Side-chain changes in a minibinder against a VapC9 PIN-like domain

The starting design was an 82-residue helical minibinder that laid its first and third helices against a largely helical patch of its target, a VapC9 PIN-like domain-containing protein from Nanoarchaeota. All structures and binding outcomes here were computed, not measured in the lab.

Target sequence: MQYKILIDSNVFFIPFYYNYDIIEELKLFLNRKDINYVGLYTLRKNIIEIEDKLKSTRSEKSKKLYKLVLDYINKNNINIIETNKNNEKTDRLIVNISLSGDFIVCTQDKNLRYILRKLKVPVIFYSNKELHIIYGN

Starting design: NELISMFLLALMVDGVKAGRKAAEDGKDKEATKKAIAKDMKRRGKKFAKDDGFSEKEILKKVDELRKMVFKIVDEIYIEVAQ

Backbone model:
């Protein structure tokens, strides 16, 4: 089974909130679980949302954070999925795309986690200083 | 049909979010579930009319989706109570 790992934008903030190199740890986790994957992906809309926050924030602390997050994404060679549905909310896009093939979704959103579980899409999340995976029930 | 699939996904995400907000606000679970079901049915009827689909077919899909949303809302209420 060859998966594509679809990463929600809130995951890219983990290194800066928790001092945890989430992308390196994710690769180690996938190898440890013997999960074959072809790449790490995120949506263009996730990038656009971070870029929009960077442009609109008045906080120098937040501005620095958003810049660091964007640099982290670029440094880790995350593949960008383009979509012509940019007017759709990101969580809906993540679910729709995850059903179009063999995806595992990495997200910190608890609502999205419940939804993906019922749709039998595996979900990886960070909790208690480590990564966890839940398969569909 | 992609249009129907995106509608149902939106309906599911919105229902789950409404359930979590209601649980965090301390609202009665059964009242919350009834309100979510009513909204899902209303939106299903409007979608079928606006986009030219069979109301019967759309509401059948909406009702199956409602069952899934209800299970998730039950789980959320248990989580929030902890």
């Amino acid at each position: 089974m060859q998966y594509k790992i679809l990463i929600d934008s809130n995951v890219f903030f983990i290194p800066f909130y928790y001092n945890y190199d989430i992308i390196e740890e994710l690769k180690l986790f996938l190898n440890r679980k013997d999960i074959n994957y072809v790449g790490l992906y995120t949506l263009r809309k996730n990038i656009i949302e971070i870029e929009d926050k960077l442009k609109s924030t008045r906080s120098e602390k937040s501005k620095k954070l958003y810049k660091l997050v964007l640099d982290y994404i670029n440094k880790n060679n995350i593949n960008i999925i383009e979509t012509n549905k940019n007017n759709e909310k990101t969580d809906r896009l993540i679910v729709n795309i995850s059903l179009s093939g063999d995806f595992i979704v990495c997200t910190q959103d608890k609502n999205l986690r419940y939804i993906l579980r019922k749709l039998k899409v595996p979900v990886i999340f960070y909790s208690n200083k480590e990564l966890h995976i839940i398969y569909g029930n | 049909n992609e249009l129907i699939s995106m509608f149902l996904l939106a309906l599911m995400v919105d229902g789950v979010k409404a359930g979590r907000k209601a649980a965090e606000d301390g609202k009665d679970k059964e009242a919350t579930k009834k309100a979510i079901a009513k909204d899902m049915k209303r939106r299903g009827k409007k979608f079928a009319k606006d986009d030219g689909f069979s109301e019967k077919e759309i509401l059948k899909k909406v009702d199956e989706l409602r069952k899934m949303v209800f299970k998730i809302v039950d789980e959320i209420y248990i989580e929030v109570a902890q």

Along helix 1, binder M6, L9, A10, M12, V13 and V16 covered a strip of the target that included R92, V95, N96, I115 and L119. Beside them, binder E2, D14 and K17 paired with target K85, R92 and D91, respectively, and binder R20 hydrogen-bonded to target N111. From helix 3, binder M68, I72 and I76 lay over the target surface around Y114 and K118, while binder E75 and E79 met nearby basic side chains.

Within the binder, the V13K/E75I change greatly decreased predicted affinity for the target. Binder V13 had rested against target R92 and I115, and binder E75 had lain on target Y114 while pairing with R117 and K118. The variant could not be placed reliably. A lysine beside an arginine and the loss of a well-paired acid were both plausible causes, but their effects could not be separated.

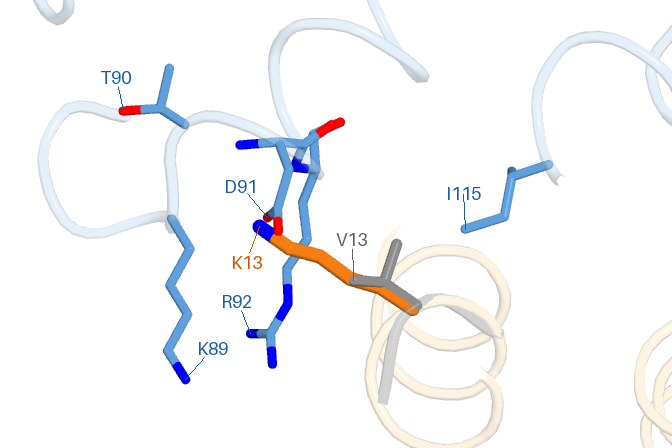
V13K laid onto the earlier design's pose, with the old side chain gray, the new one orange and target K89, T90, D91, R92 and I115 blue. Throughout, dashed lines are the polar contacts of just the one model drawn; the text counts only contacts that most of the models share.

In the binding region, L9R/E79R strongly disfavored modelled binding. Binder L9 had covered target V95 and N96, while binder E79 had made a salt bridge to target K110 and a hydrogen bond to Y114. No dependable pose emerged. Either arginine could have been repelled by this already basic surface.

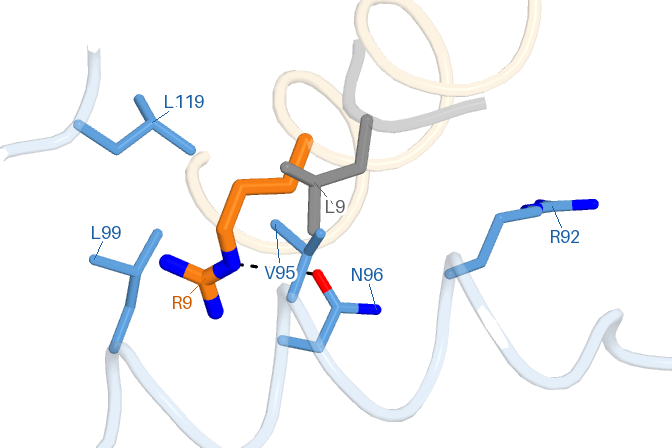
L9R on the binder, shown with target R92, V95, N96, L99 and L119.

Variant E75G brought a large loss of predicted affinity, leaving the starting design as the incumbent. Glycine had no side chain to lay against target Y114 or to pair with R117 and K118, and the binder's placement became uncertain. Losing those interactions probably mattered, although a flexible glycine could also have loosened helix 3.

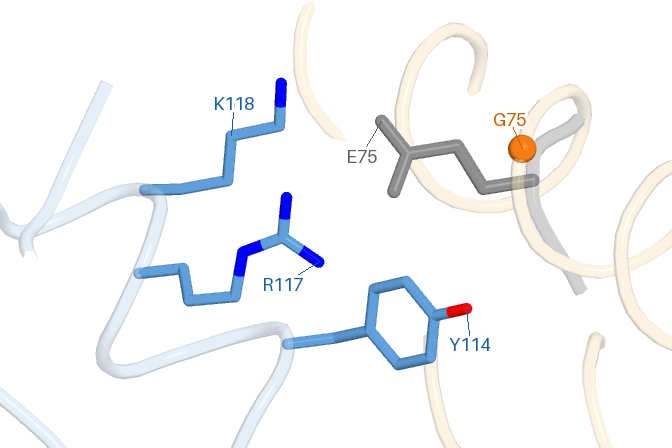
E75G on the binder, shown with target Y114, R117 and K118.

Here S5Q raised predicted binding, and the variant became the incumbent. Binder S5 had made no consistent contact, whereas the longer glutamine hydrogen-bonded to target N96, so the extra reach may explain the gain. Elsewhere, binder R43 no longer sat close to the like charge of target R92.

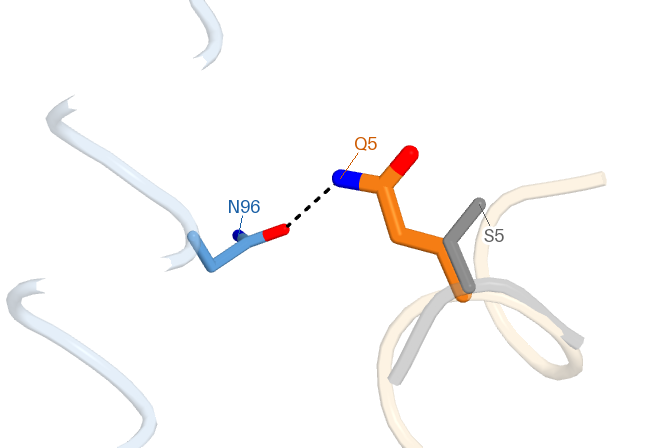
S5Q on the binder, shown with target N96.

The A10K change sharply decreased the binder's computed affinity. Binder A10 had sat directly against target R92, and with lysine there the complex had no convincing arrangement. A long, positive side chain probably brought both crowding and repulsion to a spot that a methyl group had filled.

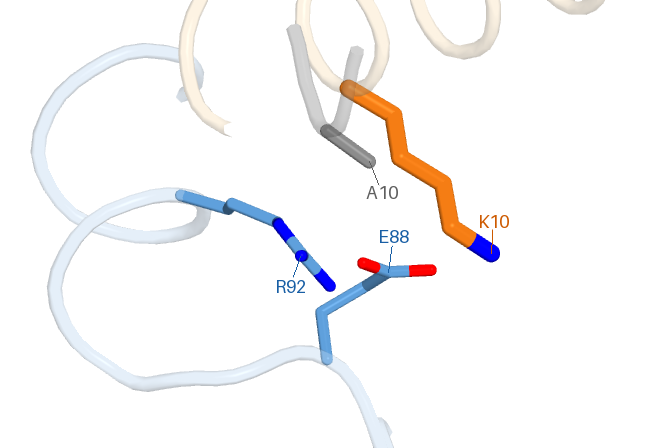
A10K on the binder, shown with target E88 and R92.

On helix 3, E79D strongly disfavored predicted binding. The glutamate's salt bridge to target K110 and hydrogen bond to Y114 gave way to only glancing contact from the aspartate. Since the charge was unchanged, the likely problem was reach, as aspartate holds its carboxylate one methylene closer to the backbone.

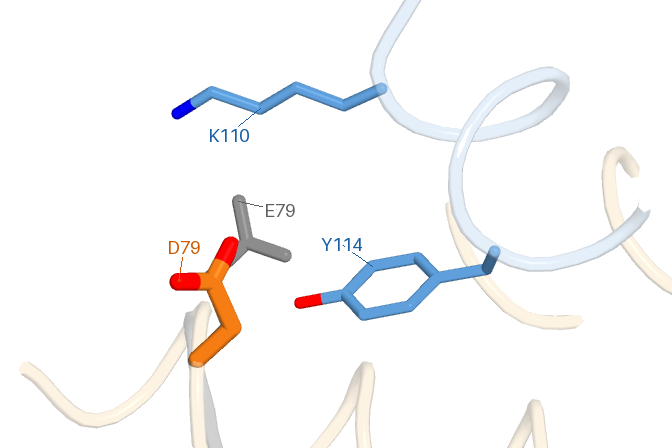
E79D on the binder, shown with target K110 and Y114.

Variant Q5M gave a large gain in predicted affinity and was carried forward. The glutamine's hydrogen bond to target N96 disappeared, and methionine only brushed that residue, so the contacts did not explain the result. Methionine is comfortable in helices and may have steadied the start of helix 1, but that remains conjecture.

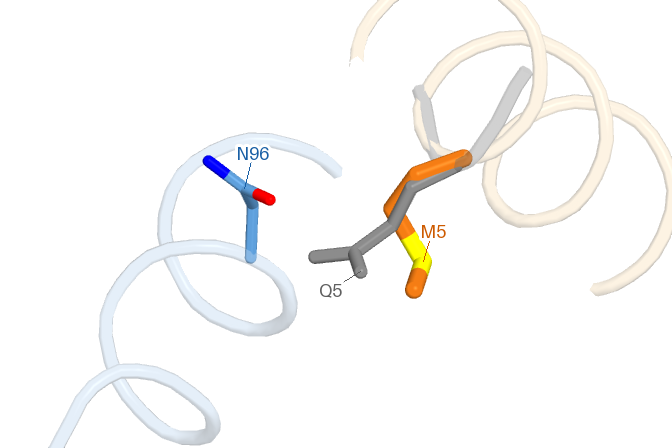
Q5M on the binder, shown with target N96.

Together, E75D/I76F lowered modelled binding steeply. Binder D75 still lay against target Y114 but lacked the glutamate's salt bridges to R117 and K118. Binder F76 contacted target Y114, as the isoleucine had, while binder R20 now sat near the like charge of target K110. The shorter acid may have fallen short of its partners, though the bulky ring could also have disturbed the fit.

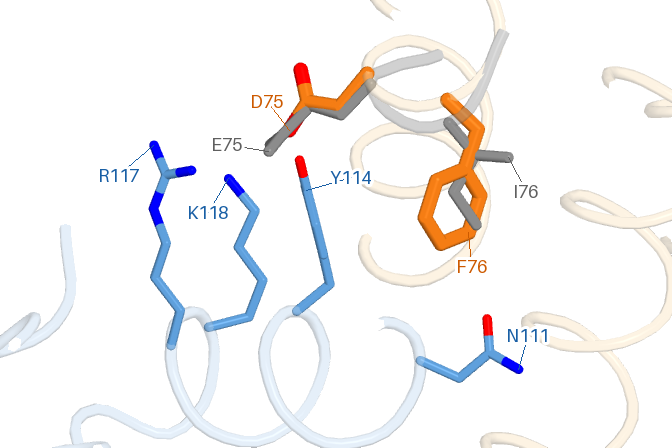
E75D/I76F on the binder, shown with target N111, Y114, R117 and K118.

The V13I change did not appreciably alter predicted affinity, and the incumbent kept its valine. Isoleucine preserved the contacts with target R92 and I115 and extended to D91. The site appeared to have room for a slightly larger branched, nonpolar side chain without rewarding the added contact.

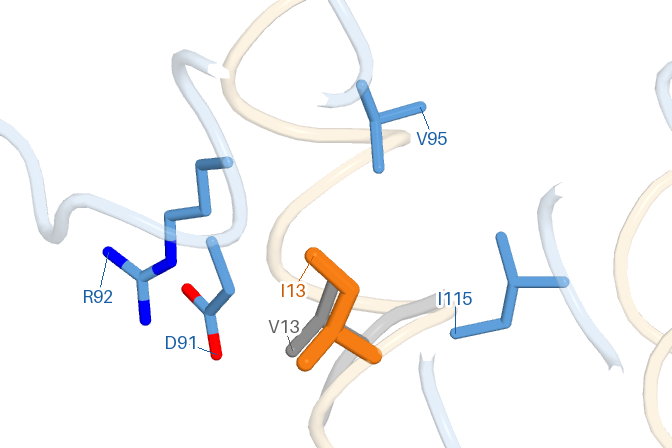
V13I on the binder, shown with target D91, R92, V95 and I115.

Within helix 3, M68Q disfavored computed binding. Binder M68 had leaned on target K118 and L119, whereas glutamine merely grazed K118. Although binder M12 picked up contact with target L119, a polar amide was probably a poor substitute for methionine against a leucine and the hydrocarbon stem of a lysine.

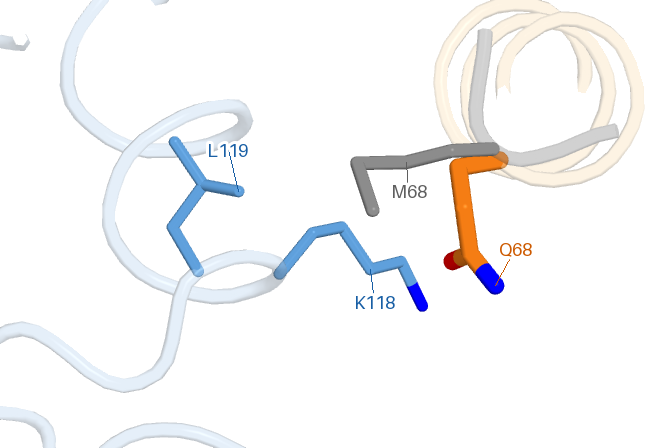
M68Q on the binder, shown with target K118 and L119.

Variant A10E showed a loss of predicted affinity. Glutamate lay against target R92, as alanine had, but formed no salt bridge despite the complementary charge. Taken with the larger loss from A10K, this suggested that the position preferred a small side chain, with positive charge an additional burden.

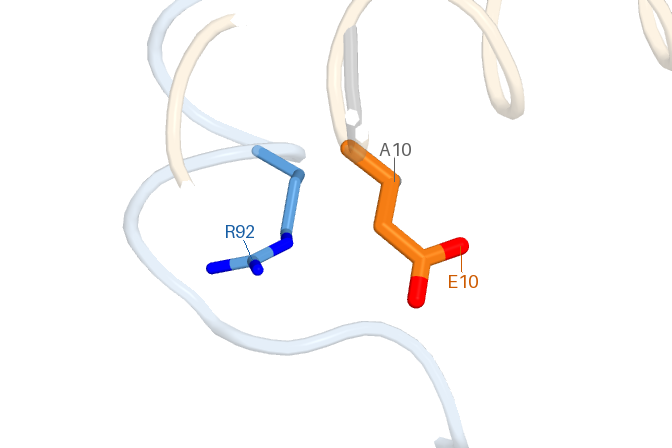
A10E on the binder, shown with target R92.

Here I72V lowered predicted binding. Binder I72 had nestled among target Y114, I115 and K118, and valine kept Y114 and K118 but no longer reached I115. Removing a single carbon seemingly left this nonpolar part of the interface underfilled.

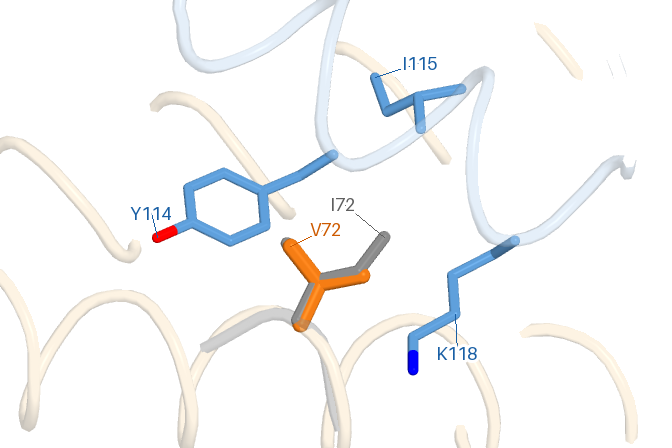
I72V on the binder, shown with target Y114, I115 and K118.

The L9V/K71D change increased the binder's modelled affinity, and both substitutions passed into the incumbent. Binder V9 retained the leucine's contacts with target V95 and N96 and added R92. Binder K71 had hardly met target K118, whereas D71 settled against it in a salt bridge. Replacing a like charge with an opposite one was an attractive explanation, but neither change was tried alone, so the credit belongs to the pair.

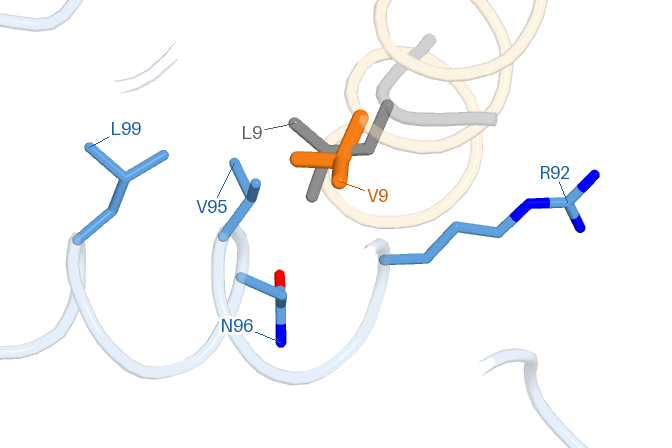
L9V on the binder, shown with target R92, V95, N96 and L99.

In the binding region, R20L/E79Y strongly disfavored predicted binding. Binder L20 lost the arginine's hydrogen bond to target N111 and only skimmed K110 and N111. Binder Y79 gave up the glutamate's bonds to target K110 and Y114 for marginal contact with Y114 and R117. Binder I72 also came away from target Y114 and I115, suggesting that the combined change loosened the neighboring packing.

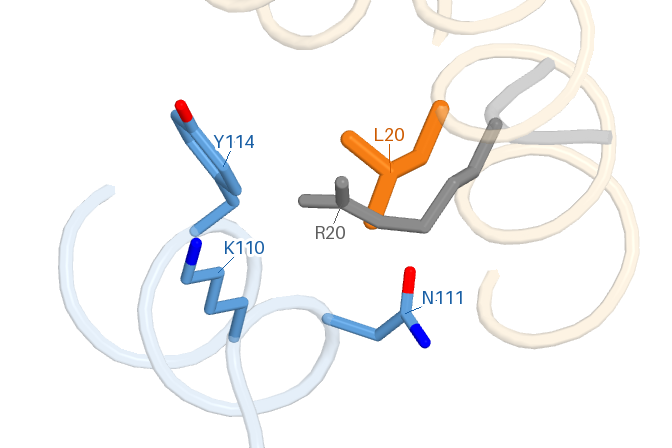
R20L on the binder, shown with target K110, N111 and Y114.

Variant V16E produced a large loss of computed affinity. Like valine, the glutamate contacted target N111 and I115, but it found no salt bridge, and binder R20 lost its packing against target N111. The likely cost was partly burying an unpaired carboxylate against a nonpolar side chain.

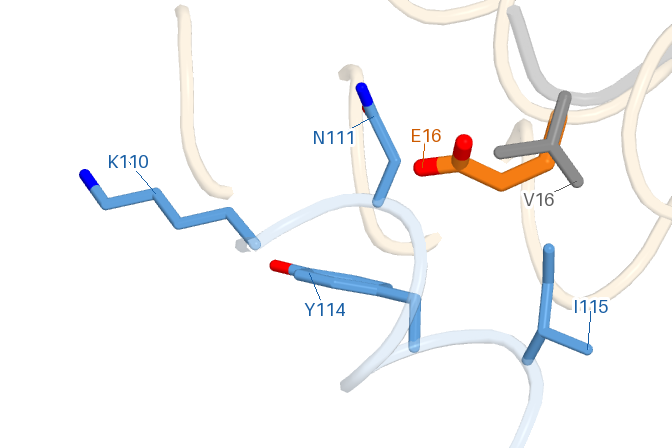
V16E on the binder, shown with target K110, N111, Y114 and I115.

Here M12L/E79K lowered predicted binding. Binder L12 kept the methionine's contact with target I115 but not L119, and binder K79 scarcely reached target Y114 and could not pair with K110. Target K118 also switched its salt bridge from binder D71 to E75. Shorter reach at position 12, charge reversal at 79, or both could have been responsible.

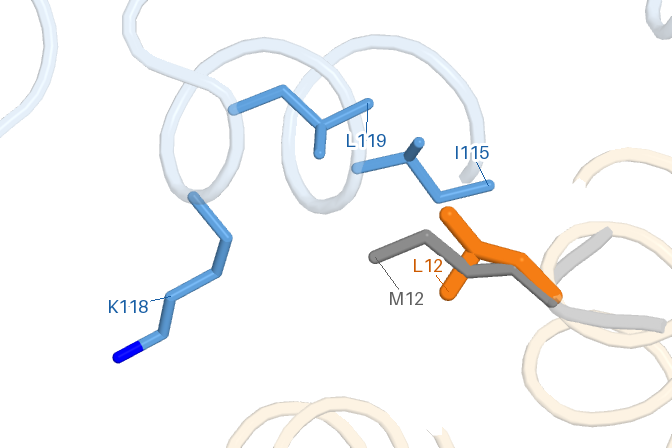
M12L on the binder, shown with target I115, K118 and L119.

The best design overall carried S5M/L9V/K71D. It was predicted to bind far better than the start, with a confidently modelled interface.

Final design: NELIMMFLVALMVDGVKAGRKAAEDGKDKEATKKAIAKDMKRRGKKFAKDDGFSEKEILKKVDELRKMVFDIVDEIYIEVAQ

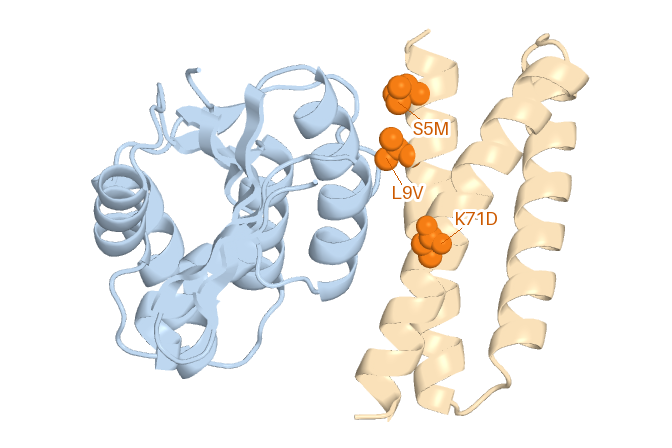
The whole final complex, with the target pale blue, the binder pale orange and the side chains that differ from the start as orange spheres.

Against this target, the predictions favored a nonpolar center over target V95, I115 and L119 and the adjoining stems of R92 and K118. On binder helix 1, that meant a small alanine at 10, valine or isoleucine at 13 and valine at 16, with valine at 9 and methionine at 12 supported only by paired changes. On helix 3, it meant methionine at 68 and the full length of isoleucine at 72. Methionine was also preferred at binder position 5, despite making little contact.

Around that center, the predictions favored acids able to reach the target's basic residues: binder E79 for target K110 and Y114, binder E75 for target R117 and, less certainly, binder D71 for target K118. Binder D14, K17 and R20 supplied further polar contacts, though none was varied alone. The changes to avoid were shortening or removing the glutamates at 75 and 79, putting either charge at 10, introducing an acid at 16 or an amide at 68, trimming 72 and, probably, adding positive charge at 9 or 13.